User: The target is a bacterial type II toxin-antitoxin mRNA interferase toxin of the RelE/StbE family.

Target sequence: MVLFLTKTFQKNFQKLPKNIQTKVENSLRKIHLNPYTGKKLLGELEGEFSFRLGKYRIIYFIYREKNIWIETVRHRKDVYKKK

Starting antibody Fv, numbered sequentially along each chain: VH: QVQLVQSGAEVKKPGSSVKVSCKASGGSSRNYVIGWVRQAPGQGLEWVGSVITIVDIANYARKFQGRVTITADKSSNIAYMELTSLRFEDTAVYYCARITNYTDSVSGGYLSLAFDVWGQGTTVTVSS VL: QSALTQPPSASGSPGQSVTISCTGTYNDPRDYGPVSWYQQHAGKVPKLMIFEDSKRASGVPDRFSGSKSGNTASLTVSGLQAEDEADYYCSSYDFREAENVFGGGTKLTVL

This is the structural model for those sequences.
């Protein structure tokens, strides 16, 4: 499994409080080890998942089985925003 | 401009371990990926693995899985590559290189695919 | 194993053009990421020449050009000069194996 961070994720990650950043890092290690630990999204596009971290969600997808794309981290109420 | 400076040459015995450092200095300290690429004498370039420095998460080539550990110290801007259970065929120059991140898209993301800044290389010789 | 295949050598006279190929073993080009090209003079560190299939890195002369069609990428060196004598490596990402991969290298000789 290979993990990639998008620029969008990196921008959103850096705005998080440091204690939340540490929890996100640990969540990414869990996703990297087993990406199926996240919840598959309803109305799914191919391979798209959500990992819950308190009030935050890490959105990612699996491309061609082995490639994990971390798209963003957002507050739960912001997950449905287009940008 | 970013510069990558690596630790000095190492001579090791079979079965031992080596840890090579790569310090990034100058330029922007923005988010980047540090890749490790080796070159055995007279041979081509071979990717060993990479670390995403902002989260200290590494990806490894299958050939090295289980023998290599790649880490990043965010506070010092130093990345490390440790290779264990050394064999004679591990004799090589080990380079660190920055992998450039490109524009992502919502539908596809992007890959870190270009090694745009290279360290000077660290010669590791495995000899009995 | 998804090697990128390059010819082991290429040659040309000063002023001529030389093209170096880089071919993936998978037939589907969607199994590969963007291609980059590296120049390495004897005893020196590699230098990025081309990225994203065809974009020149900063300071690279416009006589170096890259292209890609299907699962084959090409590096063309026009107006060949003695200083172009070096080893050239292509690189891409293998989406099936989830690895960065390098071609075996091409030794370019200027006659």
């Amino acid at each position: 499994m290979v993990l990639f961070l998008t620029k969008t994720f990196q921008k959103n990650f850096q705005k998080l409080p440091k204690n939340i950043q540490t929890k996100v890092e640990n969540s990414l290690r869990k996703i990297h080890l087993n990406p199926y630990t996240g919840k598959k999204l309803l109305g799914e596009l191919e391979g798209e998942f959500s990992f819950r971290l308190g009030k935050y969600r890490i959105i990612y997808f699996i491309y061609r089985e082995k490639n994990i794309w971390i798209e963003t981290v957002r507050h739960r109420k912001d997950v449905y925003k287009k940008k | 401009q970013v510069q990558l400076v690596q630790s000095g040459a190492e001579v090791k015995k079979p079965g031992s371990s080596v840890k090579v450092s790569c310090k990034a200095s100058g330029g922007s300290s923005r988010n980047y990926v540090i890749g490790w690429v080796r070159q055995a004498p007279g041979q081509g370039l071979e990717w060993v693995g990479s670390v995403i420095t902002i989260v200290d998460i590494a990806n490894y080539a299958r050939k090295f899985q289980g023998r290599v550990t790649i880490t990043a110290d965010k506070s010092s801007n130093i990345a490390y590559m440790e290779l264990t259970s050394l064999r004679f065929e591990d004799t090589a120059v080990y380079y660190c290189a920055r992998i450039t991140n490109y524009t992502d898209s919502v539908s596809g993301g992007y890959l870190s695919l270009a090694f745009d800044v290279w360290g000077q290389g660290t010669t590791v010789t495995v000899s009995s | 194993q998804s090697a990128l295949t390059q010819p082991p050598s290429a040659s040309g006279s000063p002023g001529q053009s030389v093209t170096i190929s880089c071919t993936g073993t998978y037939n589907d080009p969607r199994d590969y990421g963007p291609v980059s090209w590296y120049q390495q003079h004897a005893g020196k560190v590699p230098k990025l020449m081309i990225f994203e299939d065809s974009k020149r890195a900063s300071g690279v002369p416009d006589r170096f050009s890259g292209s890609k069609s299907g699962n084959t990428a090409s590096l063309t060196v026009s107006g060949l000069q003695a200083e172009d004598e070096a080893d050239y490596y292509c690189s891409s990402y293998d989406f099936r194996e989830a690895e960065n991969v390098f071609g075996g290298g091409t030794k370019l000789t200027v006659l």

All structures and binding outcomes here are predicted rather than measured.

How is VL R96Y predicted to fare against the starting design?

Expert: About equally. In CDR-L3, VL R96 only grazes target K66, while tyrosine forms a backbone hydrogen bond with it. VH contacts shift too, with no net benefit. The starting design remains the incumbent.

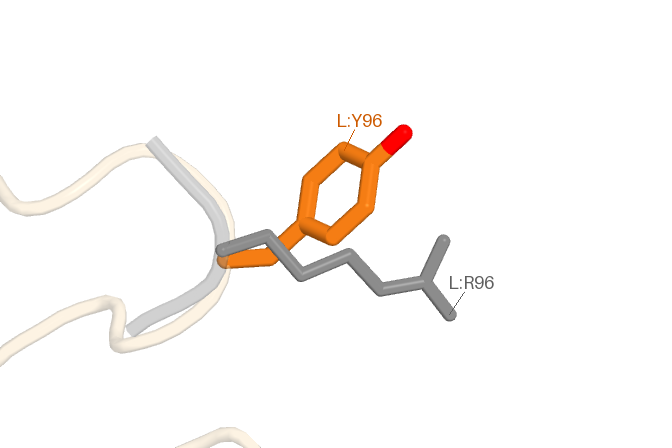
VL R96Y, with the old side chain gray and the new orange; target residues, blue in other close-ups, are too distant to appear. In every panel, a dashed line is a polar contact in that particular model; the text counts only contacts that most of the models share.

User: Does VL Y93W show enhanced predicted affinity over the incumbent?

Expert: No, comparable. Tryptophan keeps this CDR-L3 position's contact with target F4 and hydrogen bond to N67, trading packing against N67 for V2. Either aromatic seems to serve, and tyrosine stays.

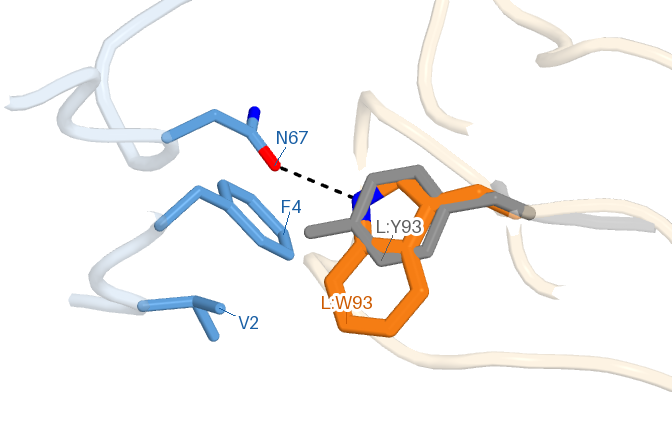
VL Y93W beside target V2, F4 and N67.

User: Evaluate VH I57L and T103V with VL F95S: better, worse or equivalent?

Expert: A worse predicted binder. VH L57 in CDR-H2 adds target L3 to its contacts, and VH V103 in CDR-H3 reaches W69, but VL S95 loses the phenylalanine's contact with R64. Removing that ring may outweigh the gains, though no edit is isolated.

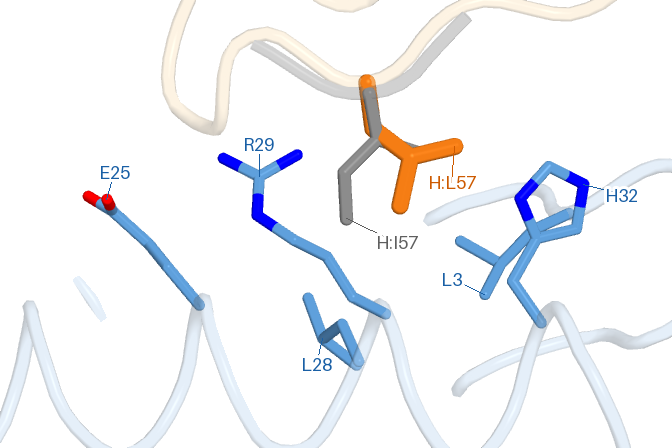
VH I57L near target L3, L28, R29 and H32.

User: How do VH A58Y, L111Y and S112A alter the interaction?

Expert: The predicted interaction is diminished. In CDR-H3, VH L111 rests against target F4 and W69, whereas tyrosine only brushes W69. Neither VH Y58 nor A112 engages the target, and several CDR-H2 contacts disappear. Leucine may fit that aromatic patch better, but the edits share the blame.

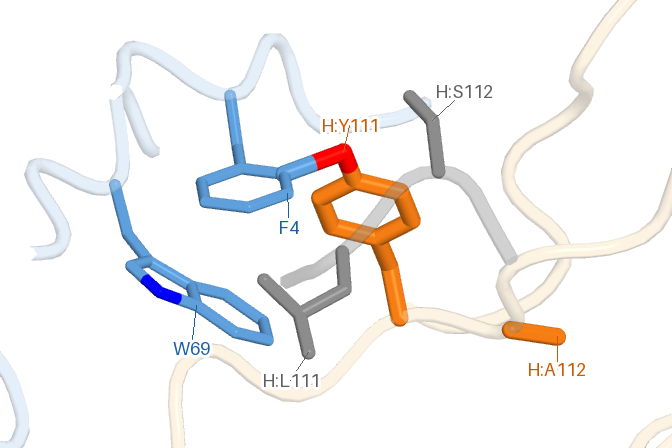
VH L111Y and S112A with target F4 and W69.

User: What happens to affinity with VH V106L, S107Q and Y110V?

Expert: Predicted affinity holds steady. Within CDR-H3, leucine 106 goes beyond valine's faint contact with target E71 to lie against F61, W69 and E71. VH Q107 and V110 remain peripheral. The extra packing brings no net gain, so the incumbent stays.

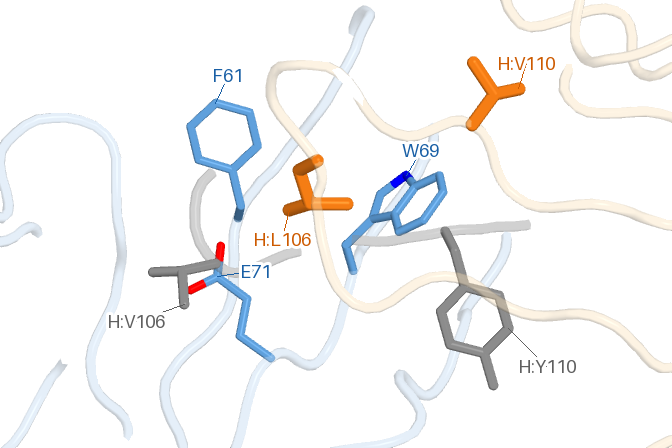
VH V106L and Y110V with target F61, W69 and E71.

User: How does VH I54S with VL D31M and F95V fare?

Expert: Worse, by prediction. In CDR-H2, serine gives up VH I54's hydrophobic packing against target L5 and F13. In CDR-L1, methionine still meets target R64 but cannot replace VL D31's salt bridge, and VL D28's bridge also goes. VL V95 retains the phenylalanine's partners. Lost packing and lost charge pairing are both plausible causes.

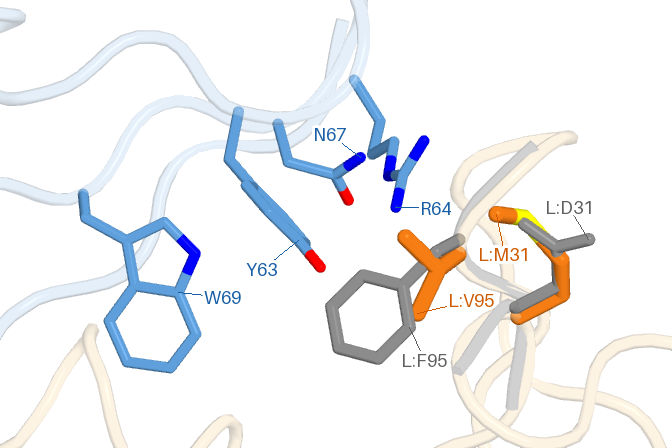
VL F95V and D31M near target Y63, R64 and N67.

User: Do VH N31D and A58F with VL D31R enhance affinity?

Expert: No, predicted affinity is diminished. In CDR-H1, VH D31 loses the asparagine's hydrogen bonds to target Q10 and Q14, although neighboring VH Y32 moves in. VH F58 finds no partner. VL R31 replaces the salt bridge to target R64 with a like charge, which probably contributes.

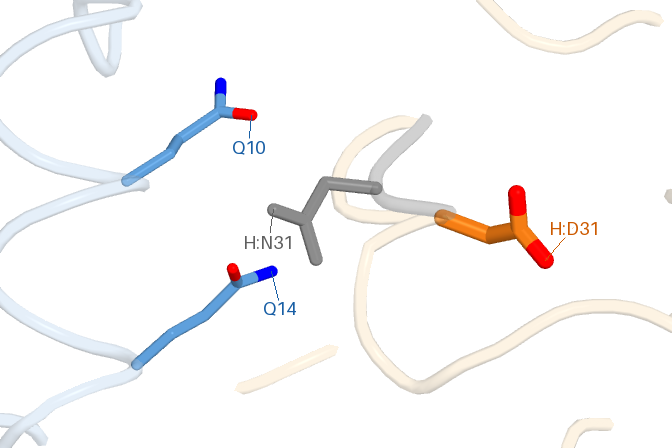
VH N31D with target Q10 and Q14.

User: Are VH G108V and Y110Q with VL R30Y better, worse or equivalent?

Expert: Equivalent in the prediction. VH V108 gains packing against target F61, Y63 and W69, while VH Q110 drifts out of contact. VL Y30 removes a positive charge near target R64 and makes a backbone hydrogen bond with Y63. Losses at VH N31 and V55 may offset this, and the edits are not kept.

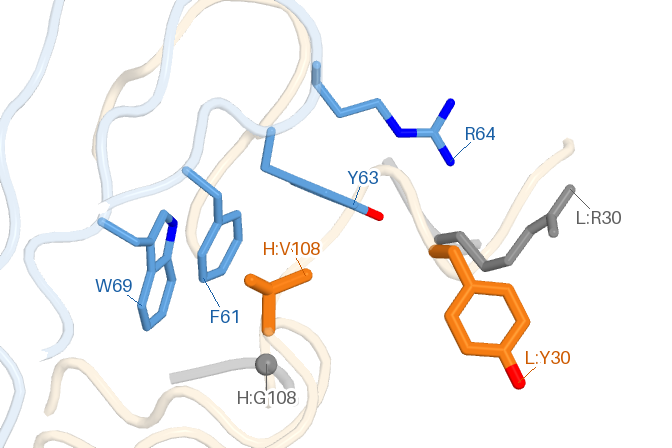
VH G108V and VL R30Y with target F61, Y63, R64 and W69.

User: State how VH I57L and N59Y with VL F95W alter the interaction.

Expert: They leave its predicted strength about the same. VL W95 spreads across target F4, Y63, R64 and N67. However, VH L57 keeps only H32, and VH Y59 loses the hydrogen bonds to H32 and the L3 backbone. Gains and losses may cancel, and the starting design is still the incumbent.

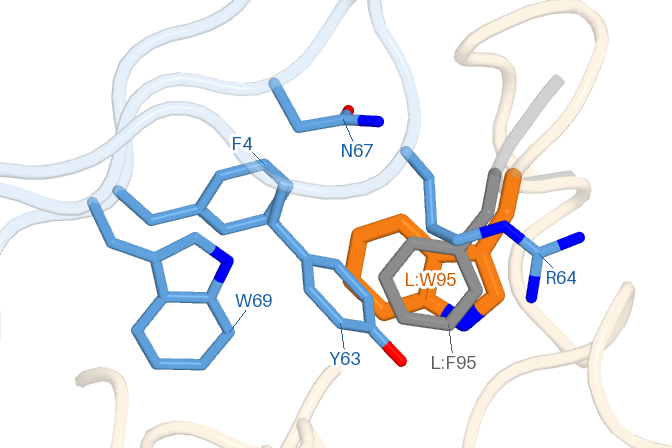
VL F95W among target F4, Y63, R64, N67 and W69.

User: What happens to affinity when VH Y110D is introduced?

Expert: Predicted affinity rises, making this candidate the incumbent. Local contacts do not explain it, since both residues only skim target W69. Elsewhere, VH Y32 engages target Q10 and Q14 as VH N31 loses its bond to Q10, and VH V55 trades packing against L5 for R29. The aspartate may act indirectly, through the shape of CDR-H3.

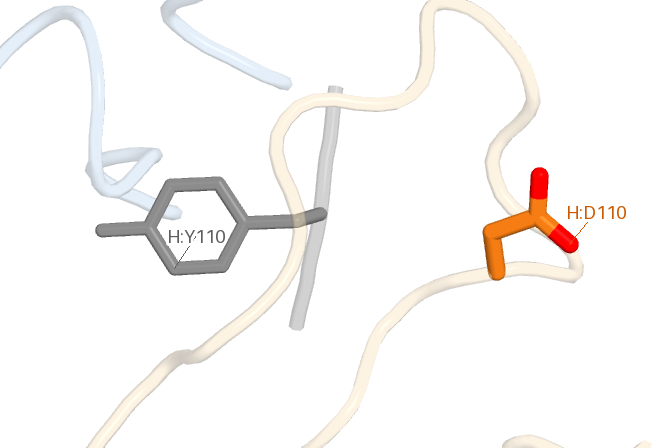
VH Y110D, with the old binder overlaid on the new pose and no target residue near enough to draw.

User: How does VH Y102N fare against this incumbent?

Expert: About equally, as modelled. Both side chains make only glancing contact with target K7, so the ring at this CDR-H3 position seems to contribute little. Tyrosine stays.

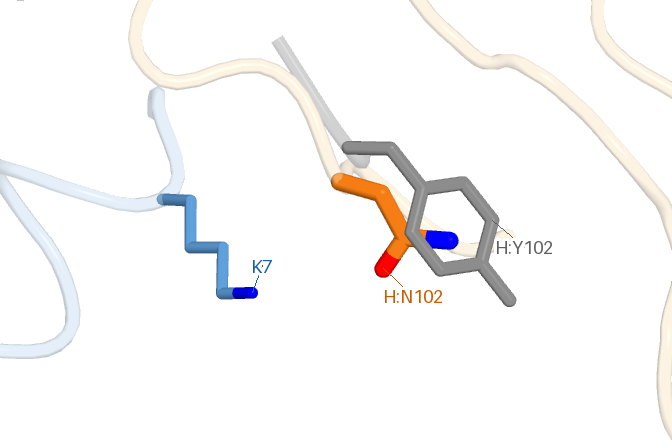
VH Y102N beside target K7.

User: Is affinity enhanced by VH Y32H, T103V and G108V?

Expert: No, it is predicted to diminish. VH V103 adds contact with target T6 and a main-chain hydrogen bond with K7, and VH V108 again covers F61, Y63 and W69. But VH H32 loses the tyrosine's packing against Q10 and hydrogen bond to Q14. That is a plausible cause, though T103V also appeared in an earlier weaker candidate.

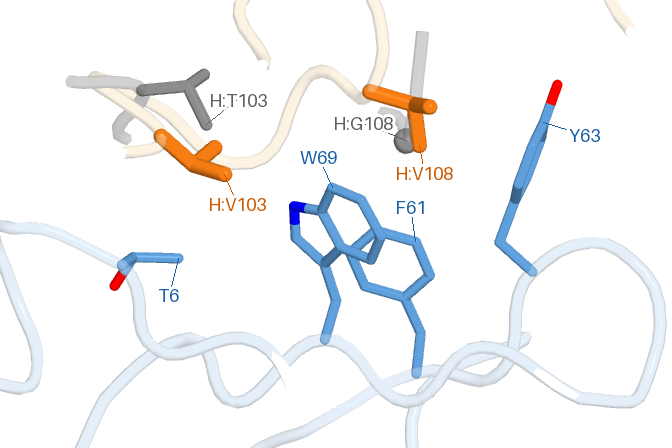
VH T103V and G108V with target T6, F61, Y63 and W69.

User: Evaluate VH D104V: better, worse or equivalent?

Expert: A worse predicted binder. This CDR-H3 aspartate hydrogen-bonds to both the side chain and backbone of target T8, near the start of a helix, where acidic groups often sit well. Valine has no side-chain acceptor and loses contact. As a lone edit, it points directly to the value of a polar anchor here.

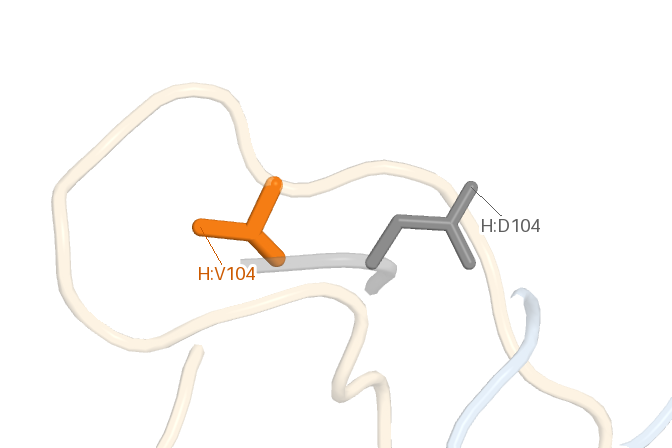
VH D104V, with the old binder overlaid on the new pose and no target residue near enough to draw.

User: How does VH S107I alter the interaction?

Expert: It is predicted to weaken. Serine lightly touches target F61 and isoleucine lightly touches Y63, which explains little. Glutamine was tolerated here alongside other edits, so the loop may dislike a branched hydrophobic residue rather than size itself.

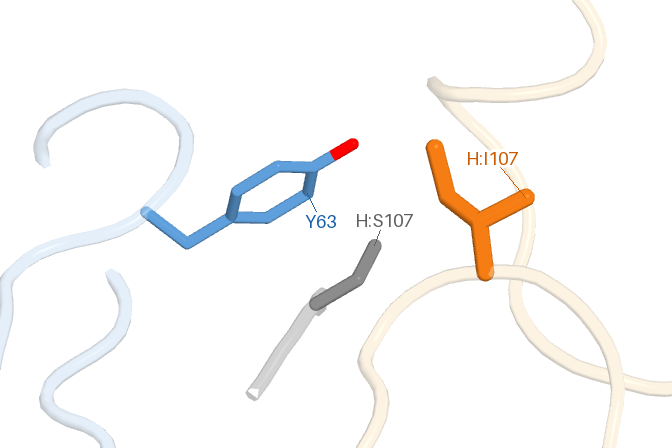
VH S107I near target Y63.

User: What happens to affinity with VH I52V, T100V and V106A?

Expert: Predicted affinity rises, and this candidate becomes the incumbent. Where VH V106 only grazed target F61, alanine nestles against F61 and W69 and makes a backbone hydrogen bond with E71. Neighboring VH S105 also bonds to E71. In CDR-H2, VH V52 keeps target L5 but releases L3, while VH position 100 stays out of contact. The smaller alanine may let CDR-H3 settle closer, but credit belongs to the edits together.

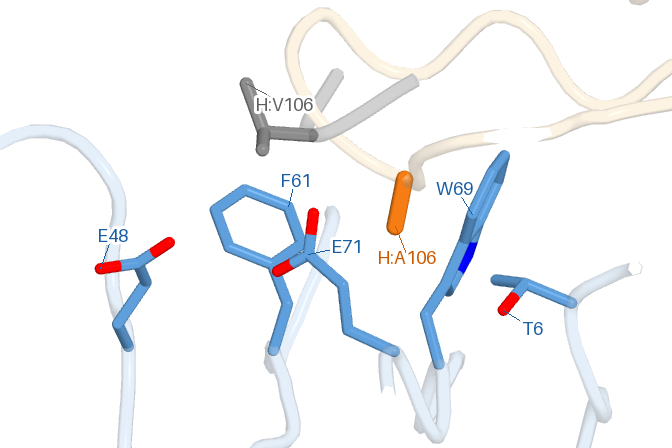
VH V106A near target F61, W69 and E71.

User: How does VH V55I fare?

Expert: About equally in the prediction. Isoleucine preserves this CDR-H2 position's packing against target E25, L28 and R29 and the backbone hydrogen bond with R29, and adds L3. The extra carbon seems to fit without helping, so valine stays.

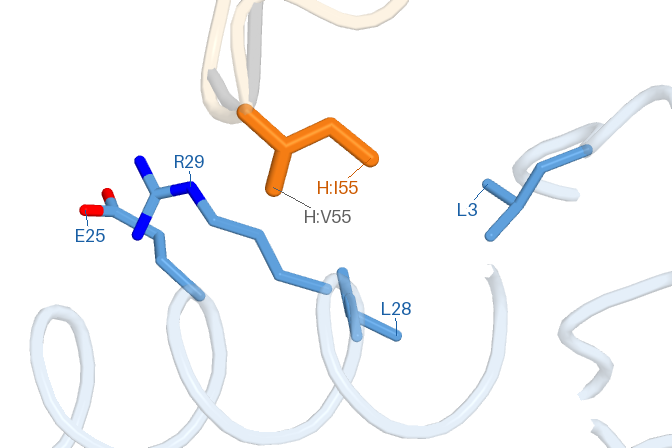
VH V55I with target L3, E25, L28 and R29.

User: Does VH R30S enhance affinity?

Expert: No, predicted affinity is comparable. This CDR-H1 arginine lies at the fringe, near target Q14 and Q21, and serine only brushes Q14. VH S105 loses its bond to target E71 without evident cost. The incumbent stays.

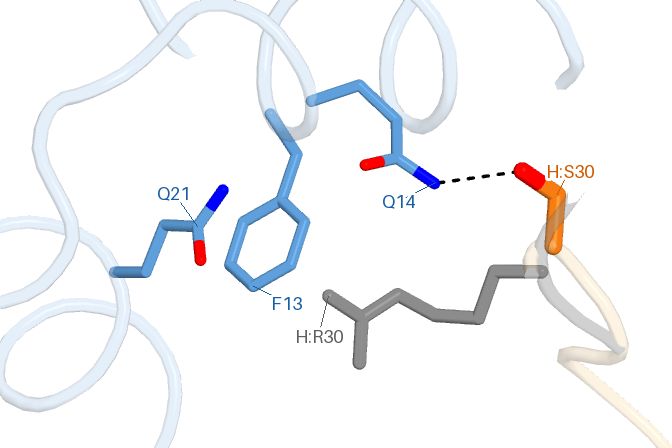
VH R30S near target F13, Q14 and Q21.

User: Which design is best overall, and what does this target want from a binder?

Expert: The best carries VH I52V, T100V, V106A and Y110D. It is predicted to bind far better than the start, with a confidently modelled interface.

Final sequence: VH: QVQLVQSGAEVKKPGSSVKVSCKASGGSSRNYVIGWVRQAPGQGLEWVGSVVTIVDIANYARKFQGRVTITADKSSNIAYMELTSLRFEDTAVYYCARIVNYTDSASGGDLSLAFDVWGQGTTVTVSS VL: QSALTQPPSASGSPGQSVTISCTGTYNDPRDYGPVSWYQQHAGKVPKLMIFEDSKRASGVPDRFSGSKSGNTASLTVSGLQAEDEADYYCSSYDFREAENVFGGGTKLTVL

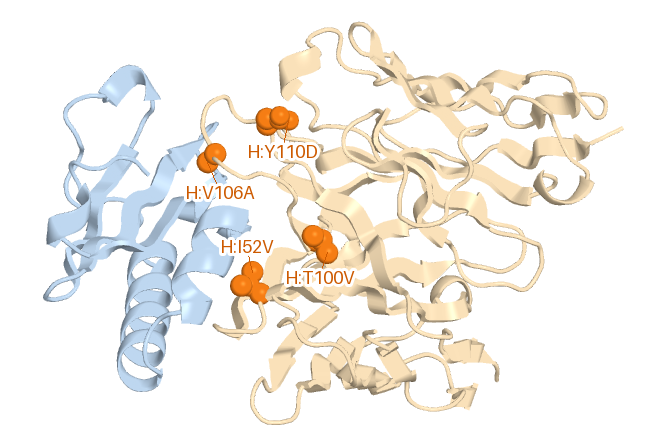
The final complex, with the target pale blue, the binder pale orange and changed side chains as orange spheres.

The predictions favor aliphatic residues at VH 52, 54, 55 and 57, covering target L5, F13 and the helix bearing L28, R29 and H32. Tyrosine at VH 32 sits against L5, Q10 and F13, and framework VH K74 pairs with E25.

In CDR-H3, they favor aspartate at VH 104 beside target T8, leucine at VH 111 against F4 and W69, and, among the edits kept together, alanine at VH 106 by F61, W69 and E71. Aspartate at VH 110 helps despite making little contact.

On VL, they favor an acid at 31 for target R64, an aromatic at 93 that covers F4 and bonds to N67, and probably an aromatic at 95 against Y63.

The clearest things to avoid are valine at VH 104 and isoleucine at VH 107. Evidence from combined edits also argues against removing the VL 31 acid, replacing VH I54, Y32 or L111 as tried, and placing aromatics at VH 58 or valine at VH 103. Added bulk and extra contacts repeatedly bring no predicted gain, so preserving these anchors appears to matter more.